Researcher: The target is a Bacteroidota protein of the polyketide cyclase / dehydrase and lipid transport family.

Target sequence: MLQLDTVIELPVSSHEVWAELTDFSKYPSWNPLITSVSGNWQVGNTVTITQNGVDSLSEVLVVKPGKELRWGGRICSGWLFDGEHYFLLTQNGDGTTTVVHGEKFTGVLVPLMEAKLMKAAKSGLMAMNEAFSKRFS

Starting antibody Fv, numbered sequentially along each chain: VH: EVQLQQSGAELVKAGASVKLSCPASGLPSYSFISHWVKQRPEQGLEWIGRINPSNGAAKFDPKFQGKATITADTSSNTAYLQLSSLTSEDTAVYYCARAYQIFLGYWGQGTTLTVSS VL: DIQMTQSSSSFSVSLGDRVTITCKATEDIFVFLAWYQQKPGSAPRLLISGATYLETGVPSRFSGSGSGKDYTLSITSLQTEDVATYYCQQARKLPYTFGGGTKLEIK

Folding the sequences together gives this model.
């Protein structure tokens, strides 16, 4: 199992962050990592996500308004390679919101991932974080 | 280029108050939270508090409640630290820092405060 | 409040050494950990954010690791410019807190 986490802080409430995070129709206009999101976003449904120019089918895993958005996709059979992408929101007492933005990889193929791939994956999360932060300026 | 140019050294008598300033420029818009950090001579770093300039809300370490006040002027992109009822324990270098993501990524050069009896 | 403990206040080191500095939190701080480098007369410099992310301009000989309560900063081939005091800092809960610092000294 391999997990990549990044963290940012935003100048607005968790509900405001949630509203922007889940406005998927605007992703093509600002998001350098996830350029398209479609489908009915309810837990258990299958949705289509374009990440790093690659289309994939993903399952919606968690939708907790103002707290957690999570989806997962099977790259192969689930025991070979699974990926999860998630956002954890925490409302702070000073009107800001802390966002943990991460990805988790599991399966027997995970040990075959090169260090270059993991470094590139972390860079993608950071690029989205910067672009997302600018939306609240 | 990023610049946090703190106000100059201060020599102040015990019992008085002082207000330190930290004008900033060249920062990206996502770096909006201002922090203040204390470092006594030959000692470690102590977090004093921070301010969200968007709404003026400040948060402090409990040990600085009543001692420190943090304010911001968004038009000049300047954060201020005011210390009241000064004692010898307040003699230190005071750093301002601006958030990079959630951490202290941009630092001023520090302002030395000396409290005389 | 979350307390941060760096178990060694100083290390005597030689150029080229592998150096490991540890930091322990009283609570799980997840990824809310940073490492700072401070040289005498200068402000601290952010080296590592999110426990493991090496900041721009920081040499690749530095690395961060750890999770939960236990975190490590490593330098794989010590250079003269790495002689400094290193602080960990948690940002999981207010108030933010620093470790006591670990000073590297050349033998």
């Amino acid at each position: 199992m391999l997990q990549l986490d990044t963290v940012i802080e935003l100048p607005v409430s968790s509900h405001e962050v949630w509203a922007e995070l889940t406005d998927f129709s605007k992703y093509p206009s600002w998001n350098p990592l996830i350029t398209s999101v479609s489908g009915n976003w309810q837990v258990g449904n299958t949705v289509t996500i374009t990440q790093n120019g690659v289309d994939s089918l993903s399952e919606v895993l968690v939708v907790k308004p103002g707290k957690e958005l999570r989806w997962g996709g099977r790259i192969c059979s689930g025991w070979l390679f699974d990926g999860e992408h998630y956002f954890l929101l925490t409302q702070n007492g000073d009107g800001t919101t802390t966002v943990v933005h991460g990805e988790k990889f599991t399966g027997v193929l995970v040990p075959l991932m090169e260090a270059k791939l993991m470094k590139a994956a972390k860079s993608g999360l950071m690029a989205m974080n910067e672009a997302f932060s600018k939306r609240f300026s | 280029e990023v610049q946090l140019q703190q106000s100059g050294a201060e020599l102040v008598k015990a019992g008085a108050s002082v207000k330190l300033s930290c004008p900033a420029s060249g920062l990206p818009s996502y770096s909006f939270i201002s922090h203040w950090v204390k470092q006594r001579p030959e000692q470690g770093l102590e977090w004093i508090g921070r301010i969200n300039p968007s709404n003026g809300a400040a948060k402090f370490d409990p040990k600085f409640q009543g001692k420190a006040t943090i304010t911001a002027d968004t038009s000049s992109n300047t954060a201020y630290l005011q210390l009241s009822s000064l004692t010898s324990e307040d003699t230190a270098v005071y750093y301002c820092a601006r958030a990079y993501q959630i951490f202290l990524g941009y630092w001023g050069q520090g302002t030395t405060l000396t409290v005389s009896s | 409040d979350i307390q941060m403990t760096q178990s060694s206040s100083s290390f005597s080191v030689s150029l080229g050494d592998r150096v490991t500095i540890t930091c322990k939190a009283t609570e799980d701080i997840f990824v809310f950990l940073a490492w700072y480098q401070q040289k005498p007369g200068s402000a601290p410099r952010l080296l590592i954010s999110g426990a493991t992310y090496l900041e721009t301009g920081v040499p690749s000989r530095f690395s961060g690791s750890g999770s939960g309560k236990d975190y490590t900063l490593s330098i794989t081939s010590l250079q003269t410019e790495d002689v400094a005091t290193y602080y960990c800092q948690q940002a999981r809960k207010l108030p933010y807190t620093f470790g006591g610092g670990t000073k590297l000294e050349i033998k």

Every structure and binding effect discussed here is computed, not measured.

What does heavy S29L/F32W/R50S/I102L do? Heavy Ser29 hydrogen-bonds to target Ser137, heavy Phe32 meets target Leu10, Pro11 and Thr96, heavy Arg50 salt-bridges target Glu9 and Asp94, and heavy Ile102 touches target Val7 and Glu9.

Modeller: The model finds this design far less likely to bind and cannot place it reliably. Losing the arginine that pairs with both acids is a plausible cause. The start remains the parent sequence.

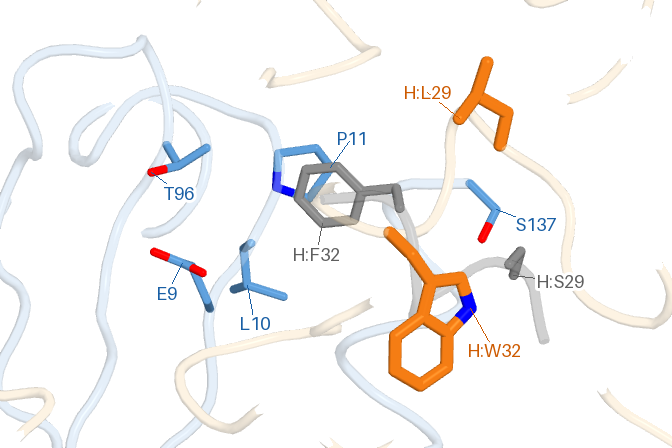
Heavy F32W/S29L near target Pro11, Thr96 and Ser137, with old side chains gray, new ones orange and target residues blue. Each close-up shows one of several predicted models, with close polar atoms joined by dashes; the text follows the consensus of the predictions, so the two can differ.

Researcher: And heavy S31R/F32Y/Y100R with light T52I? Heavy Ser31 and light Thr52 lack steady contacts, heavy Phe32 lies against target Pro11, and heavy Tyr100 grazes target Met126 and Glu130.

Modeller: Binding is predicted to be more likely, so this becomes the parent sequence. Heavy Arg31 hydrogen-bonds to the target's Lys134 backbone and touches its Phe136 and Ser137, while the light Ile52 backbone bonds to target Lys122. Heavy Tyr32 loses steady contact and heavy Arg100 only brushes target Glu130. Gripping the target's C-terminal end may explain the gain.

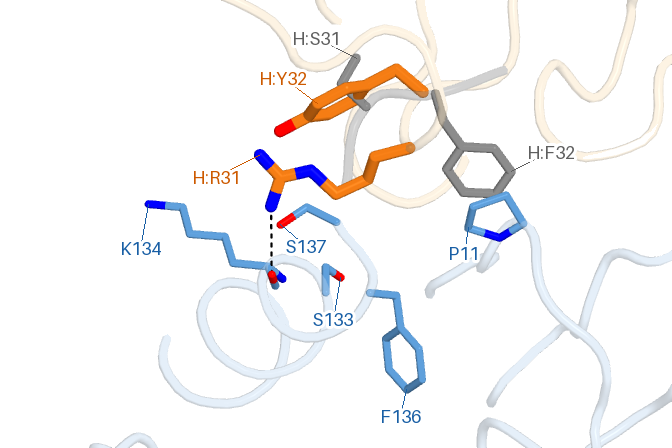
Heavy S31R/F32Y near target Pro11, Lys134, Phe136 and Ser137.

Researcher: What about heavy I33L/N52S? Heavy Ile33 rests on target Glu9 and Thr96. Heavy Asn52 touches target Pro11 and Thr96 and hydrogen-bonds to the target's Asp94 backbone.

Modeller: It is far less likely to bind, by the model, and no dependable pose emerges. Serine may be too short to reach that backbone, and leucine's different branching may fit poorly.

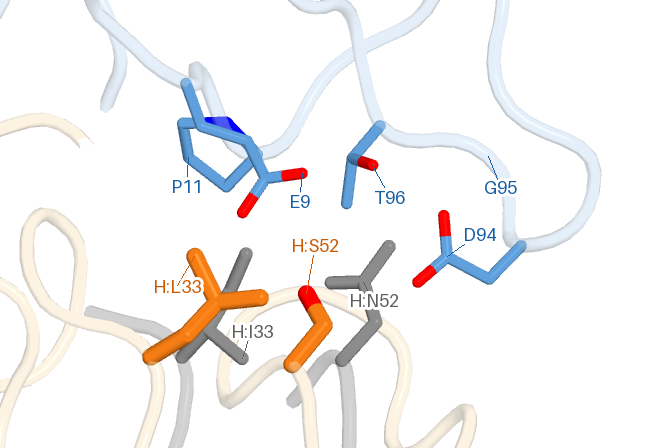
Heavy I33L/N52S beside target Glu9, Asp94 and Thr96.

Researcher: Heavy Y30G with light Y53M? Heavy Tyr30 touches target Ser137. Light Tyr53 bonds to the target's Asp5 backbone and lies against its Thr6, Lys122 and Met126.

Modeller: The predicted chance of binding is about the same, so the parent sequence stays. Heavy Gly30 skims target Pro11, and light Met53 meets target Leu4, Lys122 and Met126. Nonpolar packing may make up for the lost hydrogen bond.

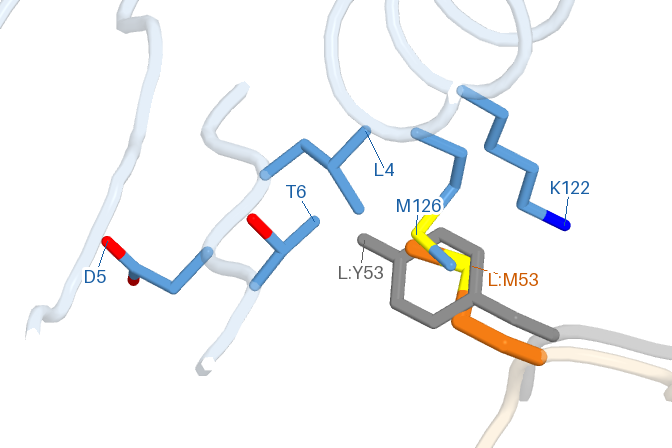
Light Y53M among target Leu4, Asp5, Lys122 and Met126.

Researcher: How does light F32M/Y53N fare? It replaces that same tyrosine and light Phe32, which covers target Val7 and Thr98.

Modeller: The model makes binding far less likely, with no trustworthy placement. Small, polar asparagine probably cannot pack as tyrosine or methionine does, though losing the phenylalanine could matter too.

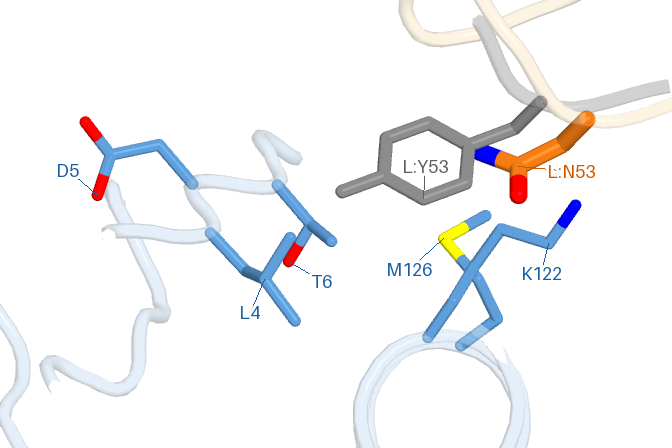
Light Y53N near target Asp5, Lys122 and Met126.

Researcher: And heavy R31L/I33V? Heavy Arg31 holds the target's Lys134 backbone, and heavy Ile33 contacts target Glu9 and Thr96.

Modeller: This design is computed as less likely to bind. Heavy Leu31 still touches target Phe136 and Ser137 but loses the hydrogen bond, and the shorter heavy Val33 hardly reaches its partners. Either loss could be responsible.

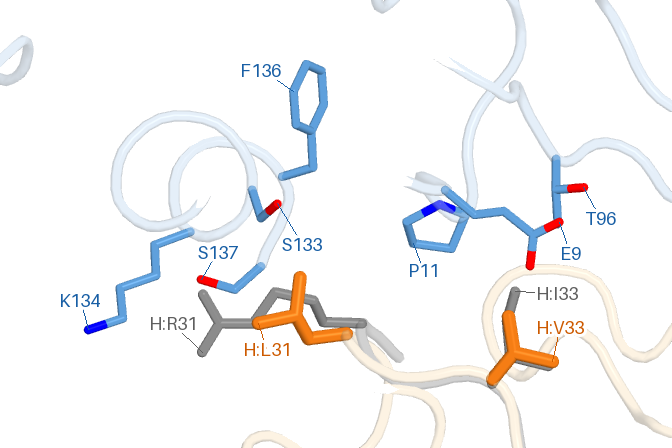
Heavy R31L/I33V with target Glu9, Thr96, Lys134 and Phe136.

Researcher: What of heavy N52S/S54Y with light S49Y/I52L? Heavy Asn52 and Ser54 bond to the backbones of target Asp94 and Pro11, respectively. Light Ser49, in the framework, grazes target Met126, and the light Ile52 backbone bonds to target Lys122.

Modeller: Binding becomes far less likely in the prediction, and the pose is uncertain. The heavy swaps may undo CDR-H2's hydrogen bonds to both target loops.

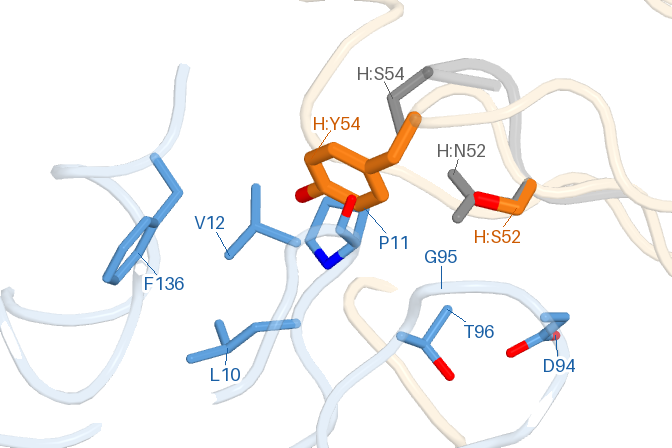
Heavy N52S/S54Y near target Pro11, Asp94 and Thr96.

Researcher: Heavy A57V/I102F? Heavy Ala57 touches target Asp94, and heavy Ile102, in CDR-H3, lies along target Val7, Ile8 and Glu9.

Modeller: By the model it is more likely to bind, and it becomes the parent sequence. Heavy Val57 stays on target Asp94, while heavy Phe102 keeps its strand contacts and adds target Thr98. The larger side chains may cover this surface more fully.

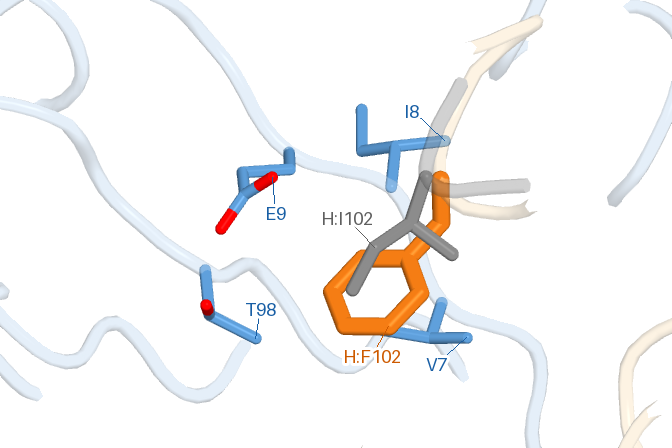
Heavy I102F against target Val7, Ile8, Glu9 and Thr98.

Researcher: And heavy R31T/R50Y/Q101H/F102Q? Heavy Arg31 touches target Lys134, heavy Arg50 bridges the two acids, heavy Gln101 hydrogen-bonds to target Glu9 and Glu130, and heavy Phe102 covers the strands.

Modeller: The modelled likelihood of binding falls sharply. The antibody sits differently, with heavy Tyr50 at target Asp55, heavy His101 at target Arg74 and Ile75, and heavy Gln102 at target Val54 and Ser56. The original site probably loses too many anchors at once.

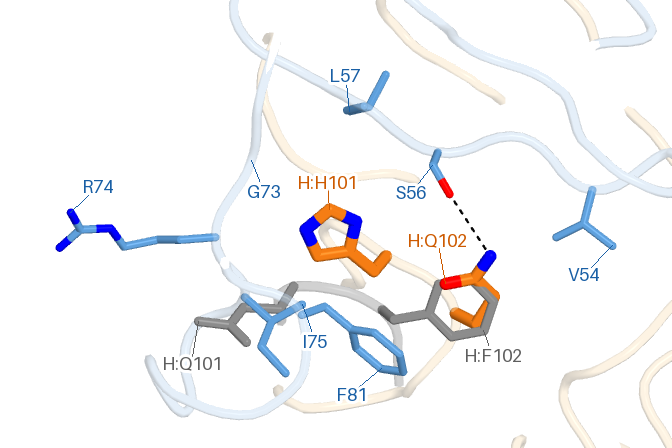
Heavy Q101H/F102Q with target Val54, Ser56, Arg74 and Ile75.

Researcher: What about heavy N55R with light F32L? Heavy Asn55 bonds to the target's Asp94 backbone, and light Phe32 covers target Val7 and Thr98.

Modeller: It comes out far less likely to bind in the model. Heavy Arg55 trades that bond for a salt bridge to target Glu16, light Leu32 keeps only target Val7, and light Phe30 and Val31 lose contacts. The new charge pair apparently cannot offset these losses.

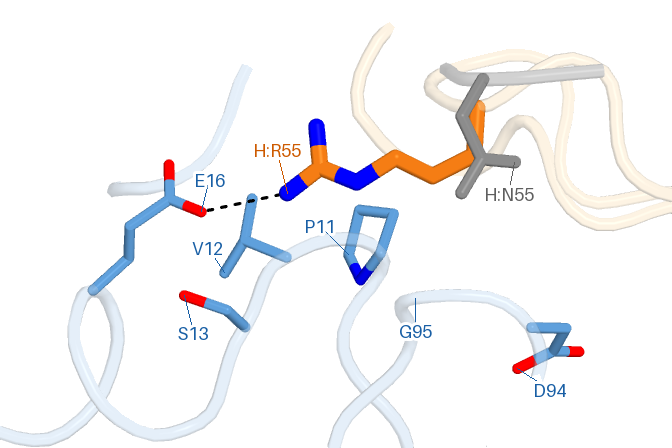
Heavy N55R near target Glu16 and Asp94.

Researcher: Heavy S54F with light F30N? Heavy Ser54 bonds to the target's Pro11 backbone, and light Phe30 rests on target Asp5 and Val100.

Modeller: Predicted binding is far less likely, with no settled pose. One swap removes a hydrogen-bonding hydroxyl and the other a packing ring, and either could be costly.

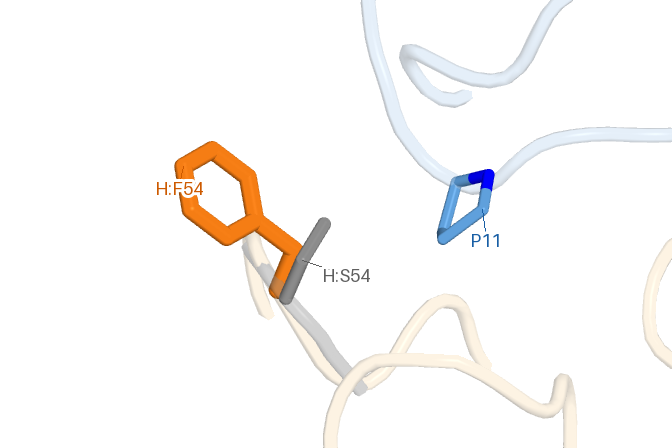
Heavy S54F beside target Pro11.

Researcher: How about heavy I33K/R50N/Q101H with light F30A? All three original heavy residues contact target Glu9, and light Phe30 touches target Asp5 and Val100.

Modeller: The model rates it far less likely to bind and gives no reliable complex. Remodelling the surroundings of target Glu9 while removing a light-chain ring probably strips away too much.

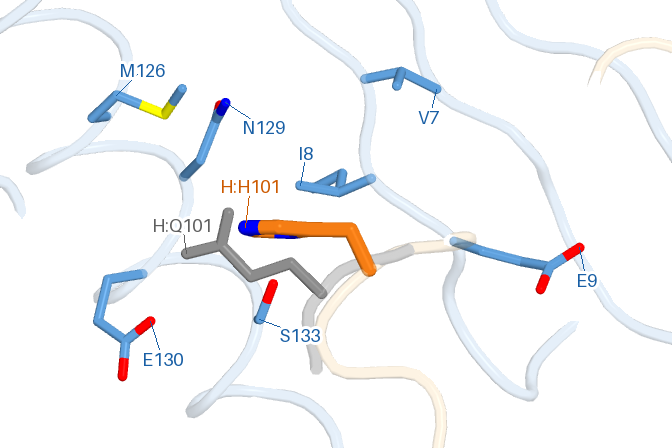
Heavy Q101H near target Ile8, Glu9 and Glu130.

Researcher: And heavy Y30K/A99I? Heavy Tyr30 touches target Ser137, while heavy Ala99 has no steady partner.

Modeller: This one is predicted more likely to bind and becomes the parent sequence. Heavy Lys30 makes no lasting contact, but heavy Ile99 reaches target Glu9. Heavy Asn52 also meets target Pro11, and heavy Gln101 bonds to the target's Met126 backbone. Isoleucine may fill a gap and steady CDR-H3, though the swaps' effects cannot be separated.

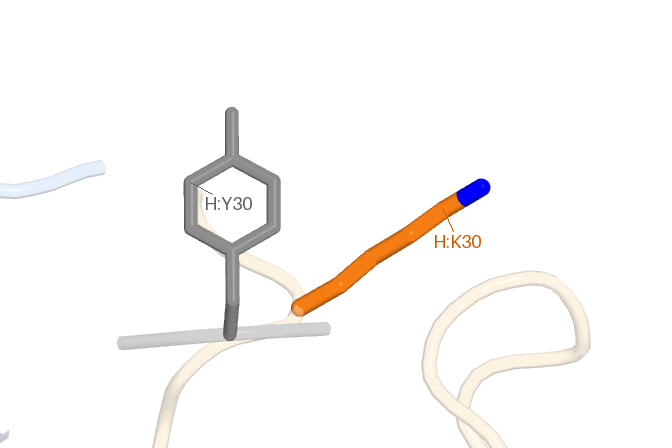
Heavy Y30K, with no target residue near enough to draw.

Researcher: What does heavy N52T/N55R/I99G/F103W do? Both asparagines bond to the target's Asp94 backbone, heavy Ile99 touches target Glu9, and heavy Phe103 touches target Val7.

Modeller: It leaves binding far less likely, by the model, and the placement unresolved. Losing both amides may release the target loop, and the CDR-H3 swaps may disturb packing.

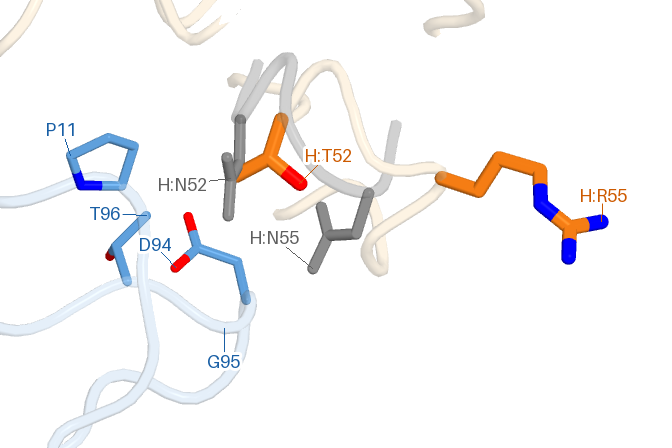
Heavy N52T/N55R beside target Pro11, Asp94 and Thr96.

Researcher: Heavy R31E/N52S/F102W with light L54M? Heavy Arg31 now bonds to the target's Phe136 backbone, heavy Asn52 holds target Asp94, heavy Phe102 lines target Val7 to Glu9, and the light Leu54 backbone bonds to target Lys122.

Modeller: The computed chance of binding drops steeply, with no credible pose. Glutamate may be repelled by the target's C-terminus, serine may fall short, and tryptophan may crowd the strand.

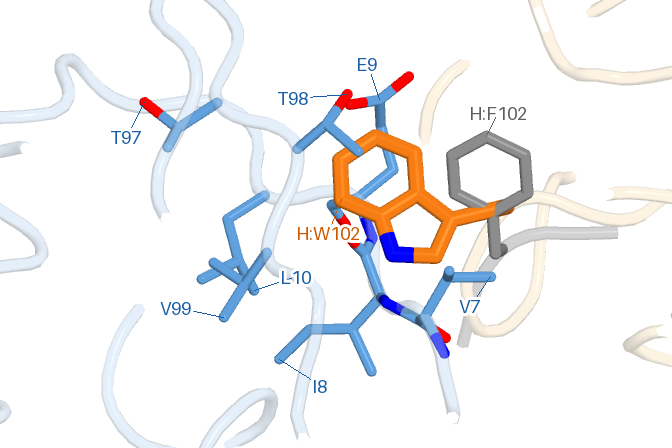
Heavy F102W near target Val7, Glu9 and Thr98.

Researcher: And heavy S54I/I99Y/F102V with light I52R? Heavy Ser54 bonds to target Pro11, heavy Ile99 and Phe102 both touch target Glu9, and light Ile52 now brushes target Met118.

Modeller: Far less likely to bind, the model says. Without a dependable pose, contacts cannot explain it, though the lost serine hydroxyl is one suspect.

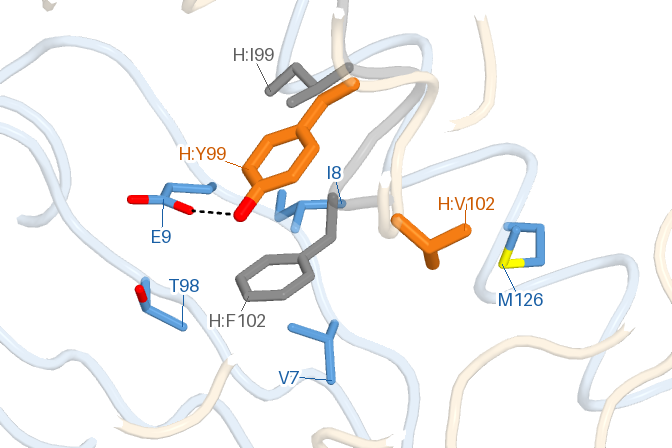
Heavy F102V/I99Y near target Val7, Ile8 and Glu9.

Researcher: What about heavy S34E/F102H? Heavy Ser34 has no steady contact, and heavy Phe102 lies along target Val7, Ile8 and Glu9.

Modeller: It is predicted about as likely to bind, so the parent sequence stands. Heavy Glu34 finds no partner, while heavy His102 keeps the packing and hydrogen-bonds to target Glu9. A compact polar ring seems an adequate substitute.

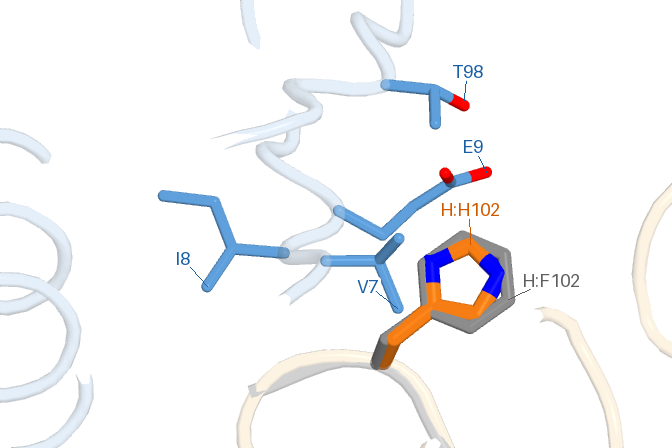
Heavy F102H against target Val7, Ile8 and Glu9.

Researcher: Which design is best overall?

Modeller: The one carrying heavy Y30K/S31R/F32Y/A57V/A99I/Y100R/I102F and light T52I, which the model finds far more likely to bind than the start.

Its sequence: VH: EVQLQQSGAELVKAGASVKLSCPASGLPSKRYISHWVKQRPEQGLEWIGRINPSNGVAKFDPKFQGKATITADTSSNTAYLQLSSLTSEDTAVYYCARIRQFFLGYWGQGTTLTVSS VL: DIQMTQSSSSFSVSLGDRVTITCKATEDIFVFLAWYQQKPGSAPRLLISGAIYLETGVPSRFSGSGSGKDYTLSITSLQTEDVATYYCQQARKLPYTFGGGTKLEIK

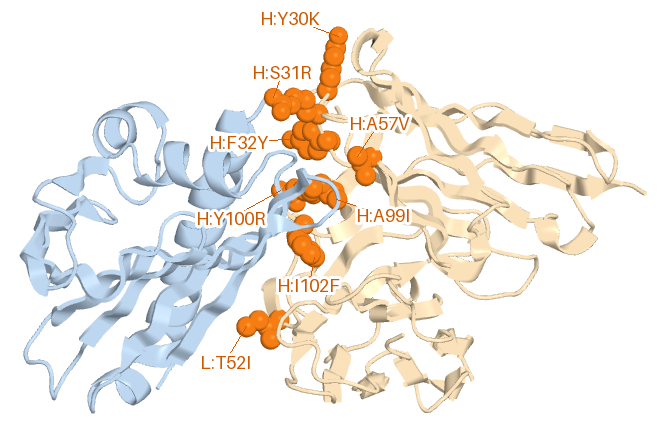
The whole complex, with the target pale blue, the binder pale orange and side chains differing from the start as orange spheres.

Researcher: What does this target want from a binder?

Modeller: The predictions favor a positive charge, heavy Arg50, between target Glu9 and Asp94, with small polar side chains at heavy Asn52, Ser54 and Asn55 bonding to loop backbones. Heavy Gln101 links the target's Glu9 strand to its Glu130 helix, and the long heavy Arg31 reaches its C-terminal end.

Along the target's strands they favor nonpolar bulk: heavy Ile33, Ile99, Phe102 and Phe103, and light Phe30, Phe32 and Tyr53. Histidine appears tolerated at heavy 102, as does methionine at light 53.

They disfavor removing the heavy Arg50 charge, replacing those CDR-H2 hydrogen bonders, or giving up the light CDR-L1 rings. Because the swaps always come in groups, each preference for a single position is an inference.